The starting design is an antibody Fv directed at the ARID domain of AT-rich interactive domain-containing protein 4 from Arabidopsis thaliana.

Target: VCSEEEFLRDVMQFLLIRGHTRLVPPGGLAEFPDAVLNSKRLDLFNLYREVVSRGGFHVGNGINWKGQVFSKMRNHTLTNRMTGVGNTLKRHYETYLLEYEYAHD

Starting design: VH: EVQLVQSGAEVKKPGESLKISCKGSGYDMTTNFTGWVRQMPGKGLEWMGMILIKHSASRYSPSFQGQVTISADKSITTAYLQWSSLKASDTAMYYCARIDPFATEGKNSPWGQGTLVTVSS VL: DIVMTQTPLSSPVTLGQPASISCRSSQSLLYSGGHTLLSWLQQRPGQPPRLLIYKASNRLSGVPDRFSGSGAGTDFTLKISRVEAEDVGVYYCMQSYSANLTFGGGTKVEIK

This is the structural model for those sequences.
């Protein structure tokens, strides 16, 4: 079990070595990721953990993206109608985490 | 102490294969980038590429893509630079170094002692 | 790719006198938060490169205080306030801002 900081550093280093330099901010870990959801920096740690615990990205719509994944993320709000949040999370996962998931099977 | 130790000098003929090594100690080499640098006789330093051992993933300078292989053995914390078929123009000194591309430490140290590769008929 | 241009190519200097080496990058090396990923390396004759200065101005432990680095953005300088015999060698600037690191062409410091 790694800390959130260890996880984010590992993902950031992985993205860099794989050539995804636009995803790695110049300010390093303090600015990673450069993506915002509901006015908060995207919670890659919980996004990854909740997806992997349910079999990984390939399970697709067998995962309850809104009810089970989004609800565990710091980005979650109870009062916001997030139409299409599932698709938004899938896109973020594809961008930041999918290659990382495959490398850590 | 933090250090990188490279394998010894090599004298080879054109067409032969070669694999040279760089072993780190005093730090976790697997979670740090290790870079390779060429210095041809009497010339400056040229970036070849780097590896992140934990992920067995390498990134090459465009000039060296397809010319060499950068690899590692995680179990012995060792990075490698290898050629499948050496050319006389590969005669050079080769250095490895720890690379910190992020602002967190900003250090590009230590450097290995170098491995002289001589390729001649 | 970030091009590093280093001048002069050679710097013959009298013992005890200053030396100044310039390095220019083709783009800014400044991260947000004030970190600049510009290093200065020294390569004495017959030896591997060694790090002198990191983040443009920070001396590595054990490097004499006669070495100083300065600059920001795209223009950087390494100064040796009083050159000593042991300072003979080639000095390189190096950027590690991108995953494709690049070096300056080197400046040979020698005693005249």
């Amino acid at each position: 079990v790694c800390s959130e900081e260890e996880f984010l550093r590992d993902v950031m280093q992985f993205l860099l070595i794989r050539g995804h330099t636009r995803l790695v901010p110049p300010g390093g870990l303090a600015e990673f990721p450069d993506a915002v959801l509901n006015s908060k920096r995207l919670d890659l740690f919980n996004l990854y953990r909740e997806v992997v615990s349910r079999g990984g990205f390939h399970v697709g719509n067998g995962i309850n993206w809104k009810g089970q994944v989004f609800s565990k993320m710091r980005n979650h709000t109870l009062t916001n109608r997030m139409t299409g949040v599932g698709n938004t999370l899938k896109r973020h996962y594809e961008t930041y985490l999918l290659e990382y998931e495959y490398a850590h099977d | 102490e933090v250090q990188l130790v490279q394998s010894g000098a090599e004298v080879k003929k054109p067409g032969e294969s070669l694999k040279i090594s760089c072993k780190g100690s005093g730090y976790d080499m697997t979670t740090n980038f290790t870079g390779w640098v060429r210095q041809m006789p009497g010339k400056g330093l040229e970036w070849m590429g780097m590896i992140l051992i934990k992920h067995s993933a390498s990134r090459y300078s465009p000039s060296f893509q397809g010319q060499v292989t950068i690899s590692a053995d995680k179990s012995i914390t060792t990075a490698y630079l290898q050629w499948s078929s050496l050319k006389a123009s590969d005669t050079a000194m080769y250095y490895c170094a720890r690379i910190d591309p992020f602002a967190t430490e900003g250090k590009n140290s230590p450097w290995g002692q170098g491995t002289l590769v001589t390729v001649s008929s | 790719d970030i091009v590093m241009t280093q001048t002069p190519l050679s710097s013959p200097v009298t013992l005890g006198q200053p030396a100044s080496i310039s390095c220019r990058s083709s783009q800014s090396l400044l991260y947000s938060g004030g970190h600049t990923l510009l290093s200065w390396l020294q390569q004495r004759p017959g030896q591997p490169p060694r790090l002198l200065i990191y983040k443009a101005s920070n001396r590595l432990s054990g490097v004499p205080d006669r070495f100083s680095g300065s600059g920001a953005g795209t223009d950087f300088t390494l100064k040796i306030s009083r050159v000593e015999a042991e300072d003979v060698g080639v000095y390189y600037c190096m950027q590690s801002y991108s995953a494709n690191l690049t070096f300056g062409g080197g400046t040979k410091v020698e005693i005249k």

Binder residues carry H: or L: for the heavy or light chain, and unprefixed residues belong to the target. Numbering is sequential along each chain. All structures and binding effects here come from computation, not measurement.

The heavy chain lies against a target helix, with H:Phe33, H:Leu52 and H:Phe102 gathered around Gln13, Leu16 and Ile17, while H:Lys54 and H:His55 engage Asp10. The light chain meets the following loop, where L:Tyr31 rests on Pro26 and L:Ser32 hydrogen-bonds to Glu31.

Modeling suggests that, with H:H55Y/H:A57E, the binder gains affinity. In CDR-H2, tyrosine keeps histidine's contacts with Asp10, Phe14 and His104, adds a hydrogen bond to His104 and reaches Ala103. Glutamate touches Ile17 as alanine does, but also forms a salt bridge with Arg18. Either mutation could explain the gain, and both enter the running best.

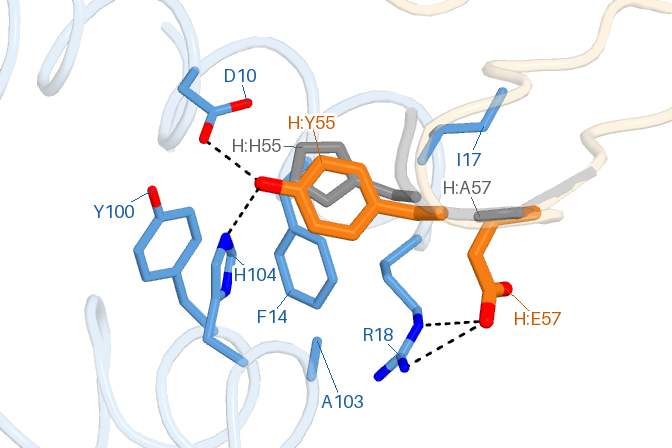
H:H55Y/H:A57E near Asp10, Phe14, Arg18 and His104, with old side chains gray, new ones orange and target residues blue. In every panel, a dashed line is a polar contact in that particular model; the discussion ignores those that don't recur across predictions.

Introducing L:Y97L is predicted to keep affinity about the same. The CDR-L3 tyrosine leans on Pro26, whereas leucine finds no lasting contact, so this ring seems to contribute little. The running best stands.

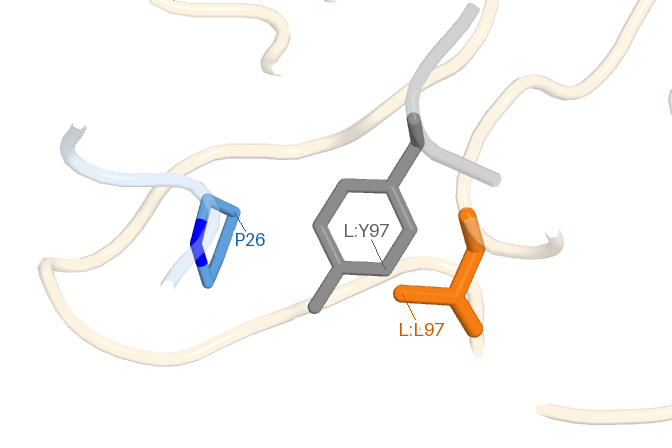
L:Y97L beside Pro26.

If the binder is given H:N32H, it is expected to bind much as before. Neither residue engages the target steadily from this CDR-H1 position, and contacts shift elsewhere without apparent benefit. The mutation is not kept.

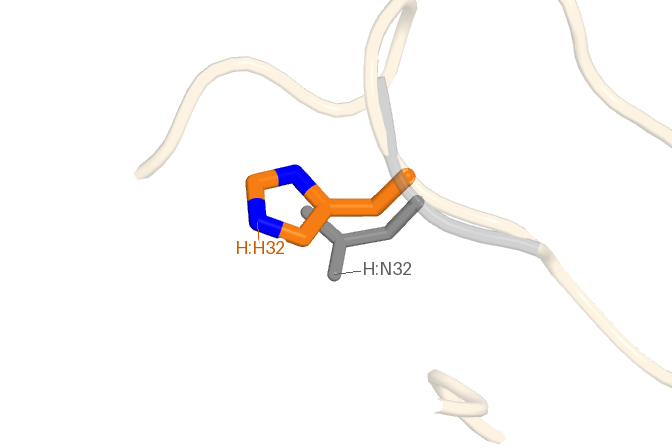
H:N32H, with no target residue close enough to draw.

Under L:Y31T, predicted affinity moves upward. Tyrosine spans Pro25, Pro26 and Gly27, and threonine gives up Pro25. Meanwhile L:Ser32 gains a backbone hydrogen bond to Glu31, H:Arg59 bonds to the Leu16 backbone, and H:Phe102 reaches Gly28. A smaller CDR-L1 side chain may let both chains settle better. This variant becomes the running best.

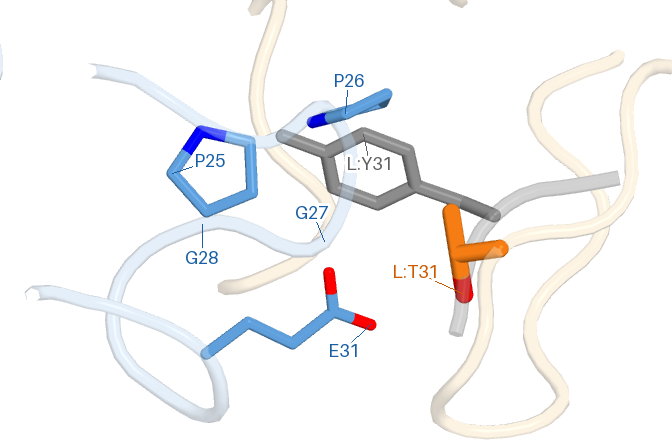
L:Y31T beside Pro25, Pro26, Gly27 and Glu31.

Modeling suggests that H:L52T costs a great deal of affinity. This CDR-H2 leucine covers Gln13 and Ile17, while the shorter, more polar threonine reaches only Ile17. The newly gained hydrogen bonds of H:Arg59 and L:Ser32 also disappear. A new salt bridge from H:Asp100 to Arg9 apparently cannot compensate, and leucine stays.

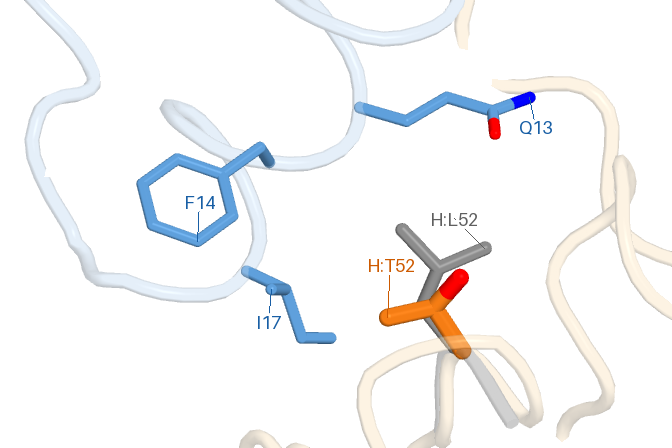
H:L52T against Gln13, Phe14 and Ile17.

Introducing H:F33W/L:T31N sharply lowers predicted affinity. Beforehand, phenylalanine contacts Gln13, Leu16 and Ile17, and threonine contacts Pro26 and Gly27. The variant cannot be placed reliably on the target, so its contacts are unknown and neither mutation can be singled out. Both are dropped.

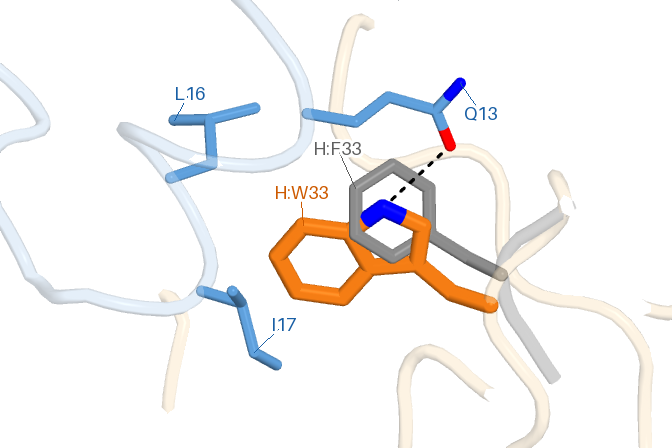
H:F33W with Gln13, Leu16 and Ile17.

Given the reversions H:E57A/L:T31Y, the binder is expected to bind worse. Alanine forfeits the Arg18 salt bridge. Tyrosine hydrogen-bonds to the backbone of Thr21 and Val24, but H:Arg59 loses its Leu16 bond and H:Phe102 leaves Met12 and Gly28. The trade looks unfavorable, and the running best is unchanged.

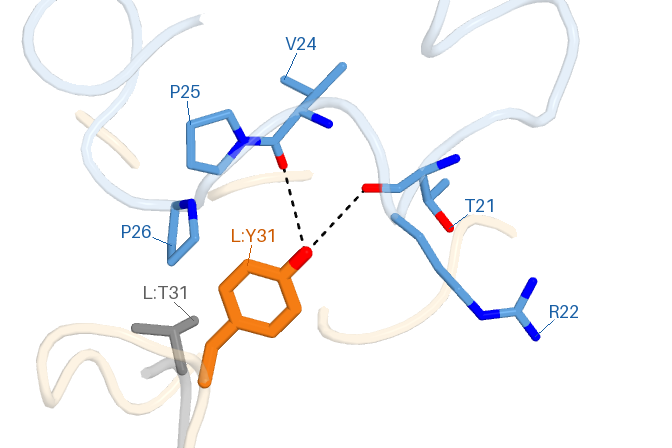
L:T31Y near Thr21, Val24, Pro25 and Pro26, with the old binder laid onto the new pose.

Under H:F102Y, computed affinity hardly moves. The CDR-H3 ring retains Leu16 and Val24 but shifts from Met12 and Gln13 toward Pro25 and Pro26, while its backbone bonds to Gly27 and Gly28. Gains on the loop may simply offset losses on the helix, including the H:Arg59 bond. Phenylalanine is retained.

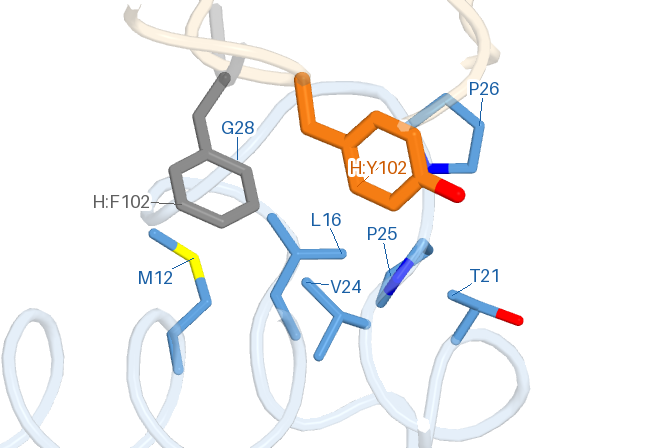
H:F102Y among Met12, Leu16, Val24, Pro26 and Gly28.

Modeling suggests that H:R59H probably weakens binding. Arginine touches Ile17 and hydrogen-bonds to the Leu16 backbone, whereas histidine only grazes these residues and Gly19, perhaps for lack of reach. Arginine stays.

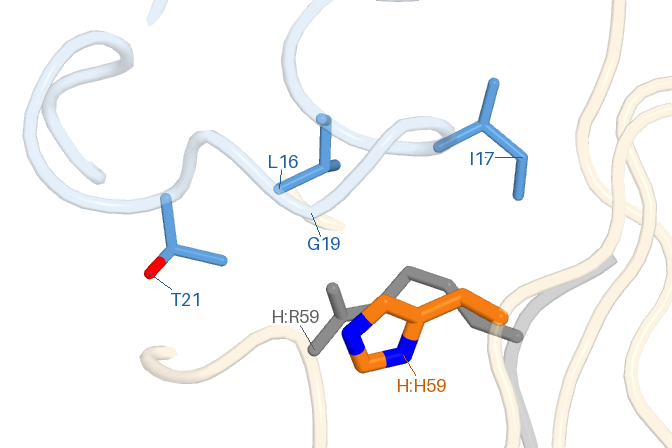
H:R59H near Leu16, Ile17 and Gly19.

Introducing L:L37F lowers predicted affinity. Both side chains touch Pro26, but with phenylalanine, H:Met50 leaves Ile17, and hydrogen bonds from H:Arg59 to Leu16 and H:Ala103 to Pro26 vanish. Extra bulk in CDR-L1 may nudge the target away from the heavy chain. The variant is set aside.

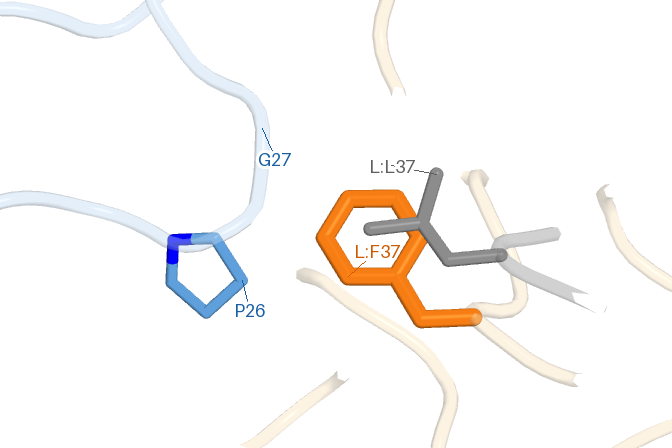
L:L37F beside Pro26 and Gly27.

If the binder is given H:T104E/L:S96T/L:A99P, it is expected to bind slightly better. H:Glu104 brushes Arg9 and Leu29 as threonine does, along with Gly27 and Ala30. L:Pro99 inherits alanine's contact with Leu16, and neither L:Ser96 nor L:Thr96 has a stable target partner. Attraction to Arg9 or a stiffer CDR-L3 might help, but the contacts do not settle it. All three mutations join the running best.

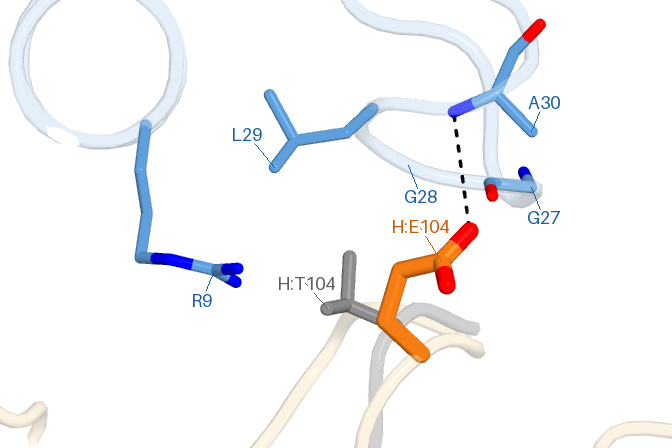
H:T104E near Arg9, Gly27, Leu29 and Ala30.

Under L:T31Y/L:S32N/L:G33K, modeled affinity moves downward. Tyrosine still meets Pro26 and Gly27, and asparagine still hydrogen-bonds to Glu31, but the backbone bonds that L:Ser32 and L:Gly33 make to Glu31 are gone. Lysine finds no steady partner. Small residues may be what lets this backbone approach Glu31, and they remain in place.

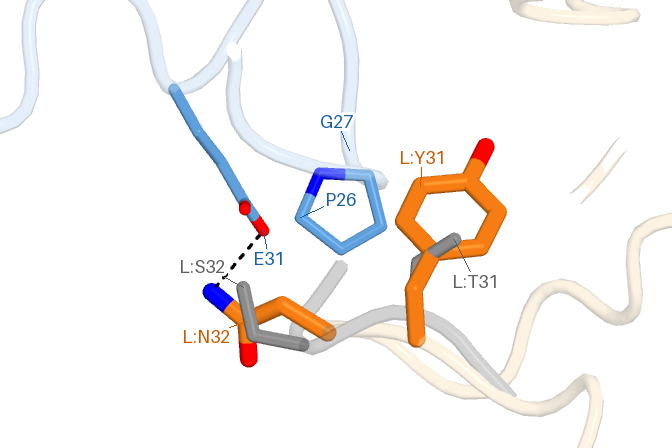
L:T31Y/L:S32N beside Pro26, Gly27 and Glu31.

Modeling suggests that, with H:F33L/H:K54F, the binder roughly retains its affinity. H:Leu33 keeps Gln13 but loses Leu16 and Ile17, and H:Phe54 trades the Asp10 salt bridge for a glancing touch on His104. New contacts may compensate, including H:Leu52 with Phe14 and an H:Asp100 salt bridge with Arg9. The running best stands.

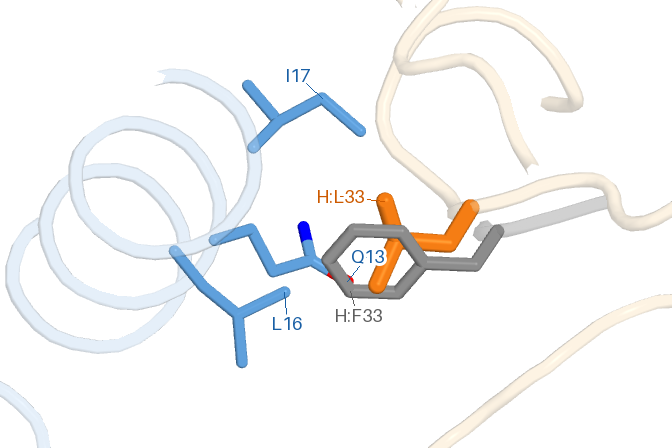
H:F33L facing Gln13, Leu16 and Ile17.

Introducing H:D28N/L:T31Y/L:L37F reduces predicted affinity. The heavy-chain position has no steady contact before or after, and both light-chain positions keep their partners. However, L:Gly33 loses its bond to Glu31 and H:Arg59 its bond to Leu16. This fits the earlier signs of crowding in CDR-L1, and nothing is carried forward.

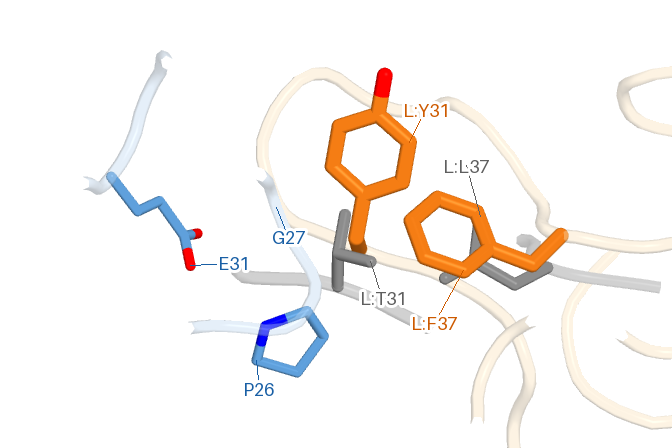
L:T31Y/L:L37F near Pro26, Gly27 and Glu31.

If the current running best is given L:Y97L, it is expected to bind about as well. This time leucine preserves tyrosine's contact with Pro26. Since the outcome is alike with or without that contact, the position appears tolerant. Tyrosine stays.

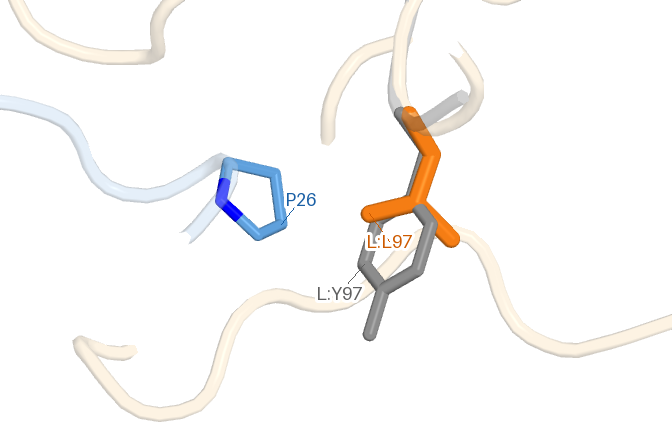
L:Y97L next to Pro26.

Under H:Y55V/H:E57I/L:L37F, predicted affinity falls steeply. Valine keeps only Phe14, losing tyrosine's hydrogen bonds to Asp10 and His104. Isoleucine lies against Ile17 and Arg18 but cannot form glutamate's salt bridge, and the L:Phe37 contact with Pro26 is faint. Lost polar pairing plausibly contributes, although L:L37F is also unfavorable alone. The variant is discarded.

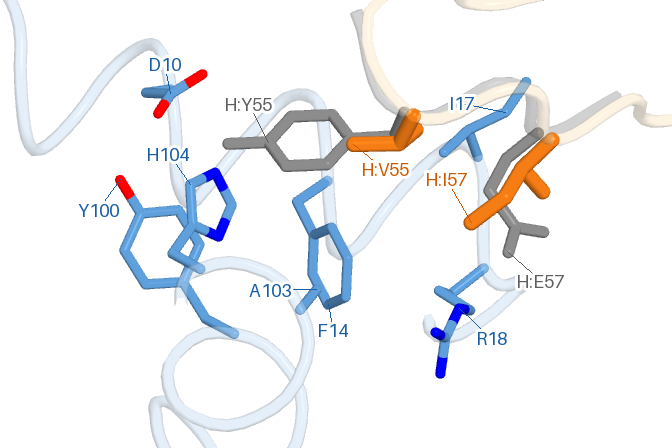
H:Y55V/H:E57I among Asp10, Phe14, Ile17, Arg18 and His104.

Modeling suggests that, with H:Y55K/H:E57I/L:Y97I, the binder loses affinity. Lysine forms a salt bridge with Asp10 and hydrogen-bonds to His104, but lacks tyrosine's contacts with Phe14 and Ala103. H:Ile57 reaches Phe14 while giving up the Arg18 salt bridge, and L:Ile97 still touches Pro26. The missing H:Tyr55 ring or H:Glu57 charge may be responsible, and the running best is unchanged.

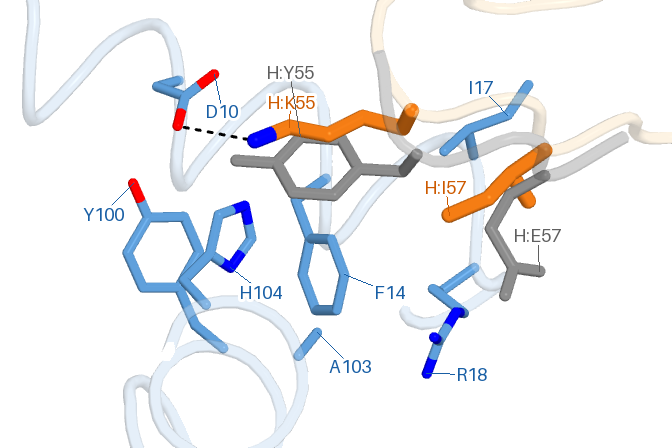
H:Y55K/H:E57I among Asp10, Phe14, Arg18, Ala103 and His104.

The best design overall carries H:H55Y/H:A57E/H:T104E/L:Y31T/L:S96T/L:A99P. It is predicted to bind far better than the starting design, with a confidently modeled interface.

Final design: VH: EVQLVQSGAEVKKPGESLKISCKGSGYDMTTNFTGWVRQMPGKGLEWMGMILIKYSESRYSPSFQGQVTISADKSITTAYLQWSSLKASDTAMYYCARIDPFAEEGKNSPWGQGTLVTVSS VL: DIVMTQTPLSSPVTLGQPASISCRSSQSLLTSGGHTLLSWLQQRPGQPPRLLIYKASNRLSGVPDRFSGSGAGTDFTLKISRVEAEDVGVYYCMQTYSPNLTFGGGTKVEIK

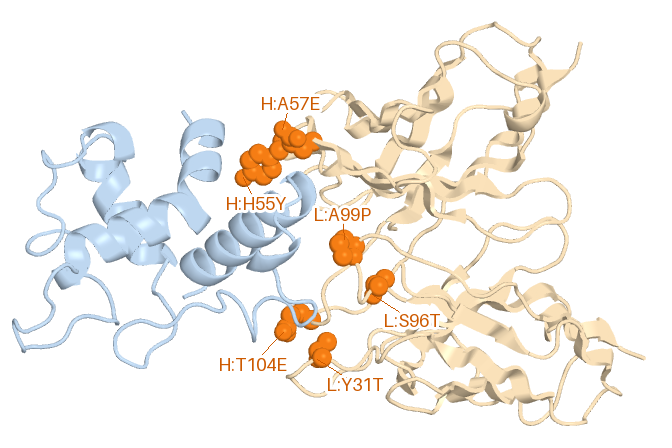
The final complex, with the target pale blue, the binder pale orange and side chains that differ from the start as orange spheres.

Against this target, the predictions favor nonpolar cover over Gln13, Leu16 and Ile17, supplied by H:Leu52, H:Phe33 and an aromatic residue at H:102. Beside that patch they favor matched polar partners: H:Tyr55, which combines ring packing with hydrogen bonds to Asp10 and His104, an acidic H:Glu57 opposite Arg18, and probably the long H:Arg59 reaching the Leu16 backbone. The separate contributions of H:Tyr55 and H:Glu57 remain unresolved.

Along the loop from Pro26 to Glu31, the predictions favor a compact CDR-L1, with threonine at L:31, leucine at L:37, and perhaps small residues at L:32 and L:33 whose backbone can bond to Glu31. There is some latitude at H:32 and L:97. The changes to avoid are tyrosine at L:31, phenylalanine at L:37, a short polar side chain at H:52, and combinations that remove the H:Tyr55 ring or the H:Glu57 charge.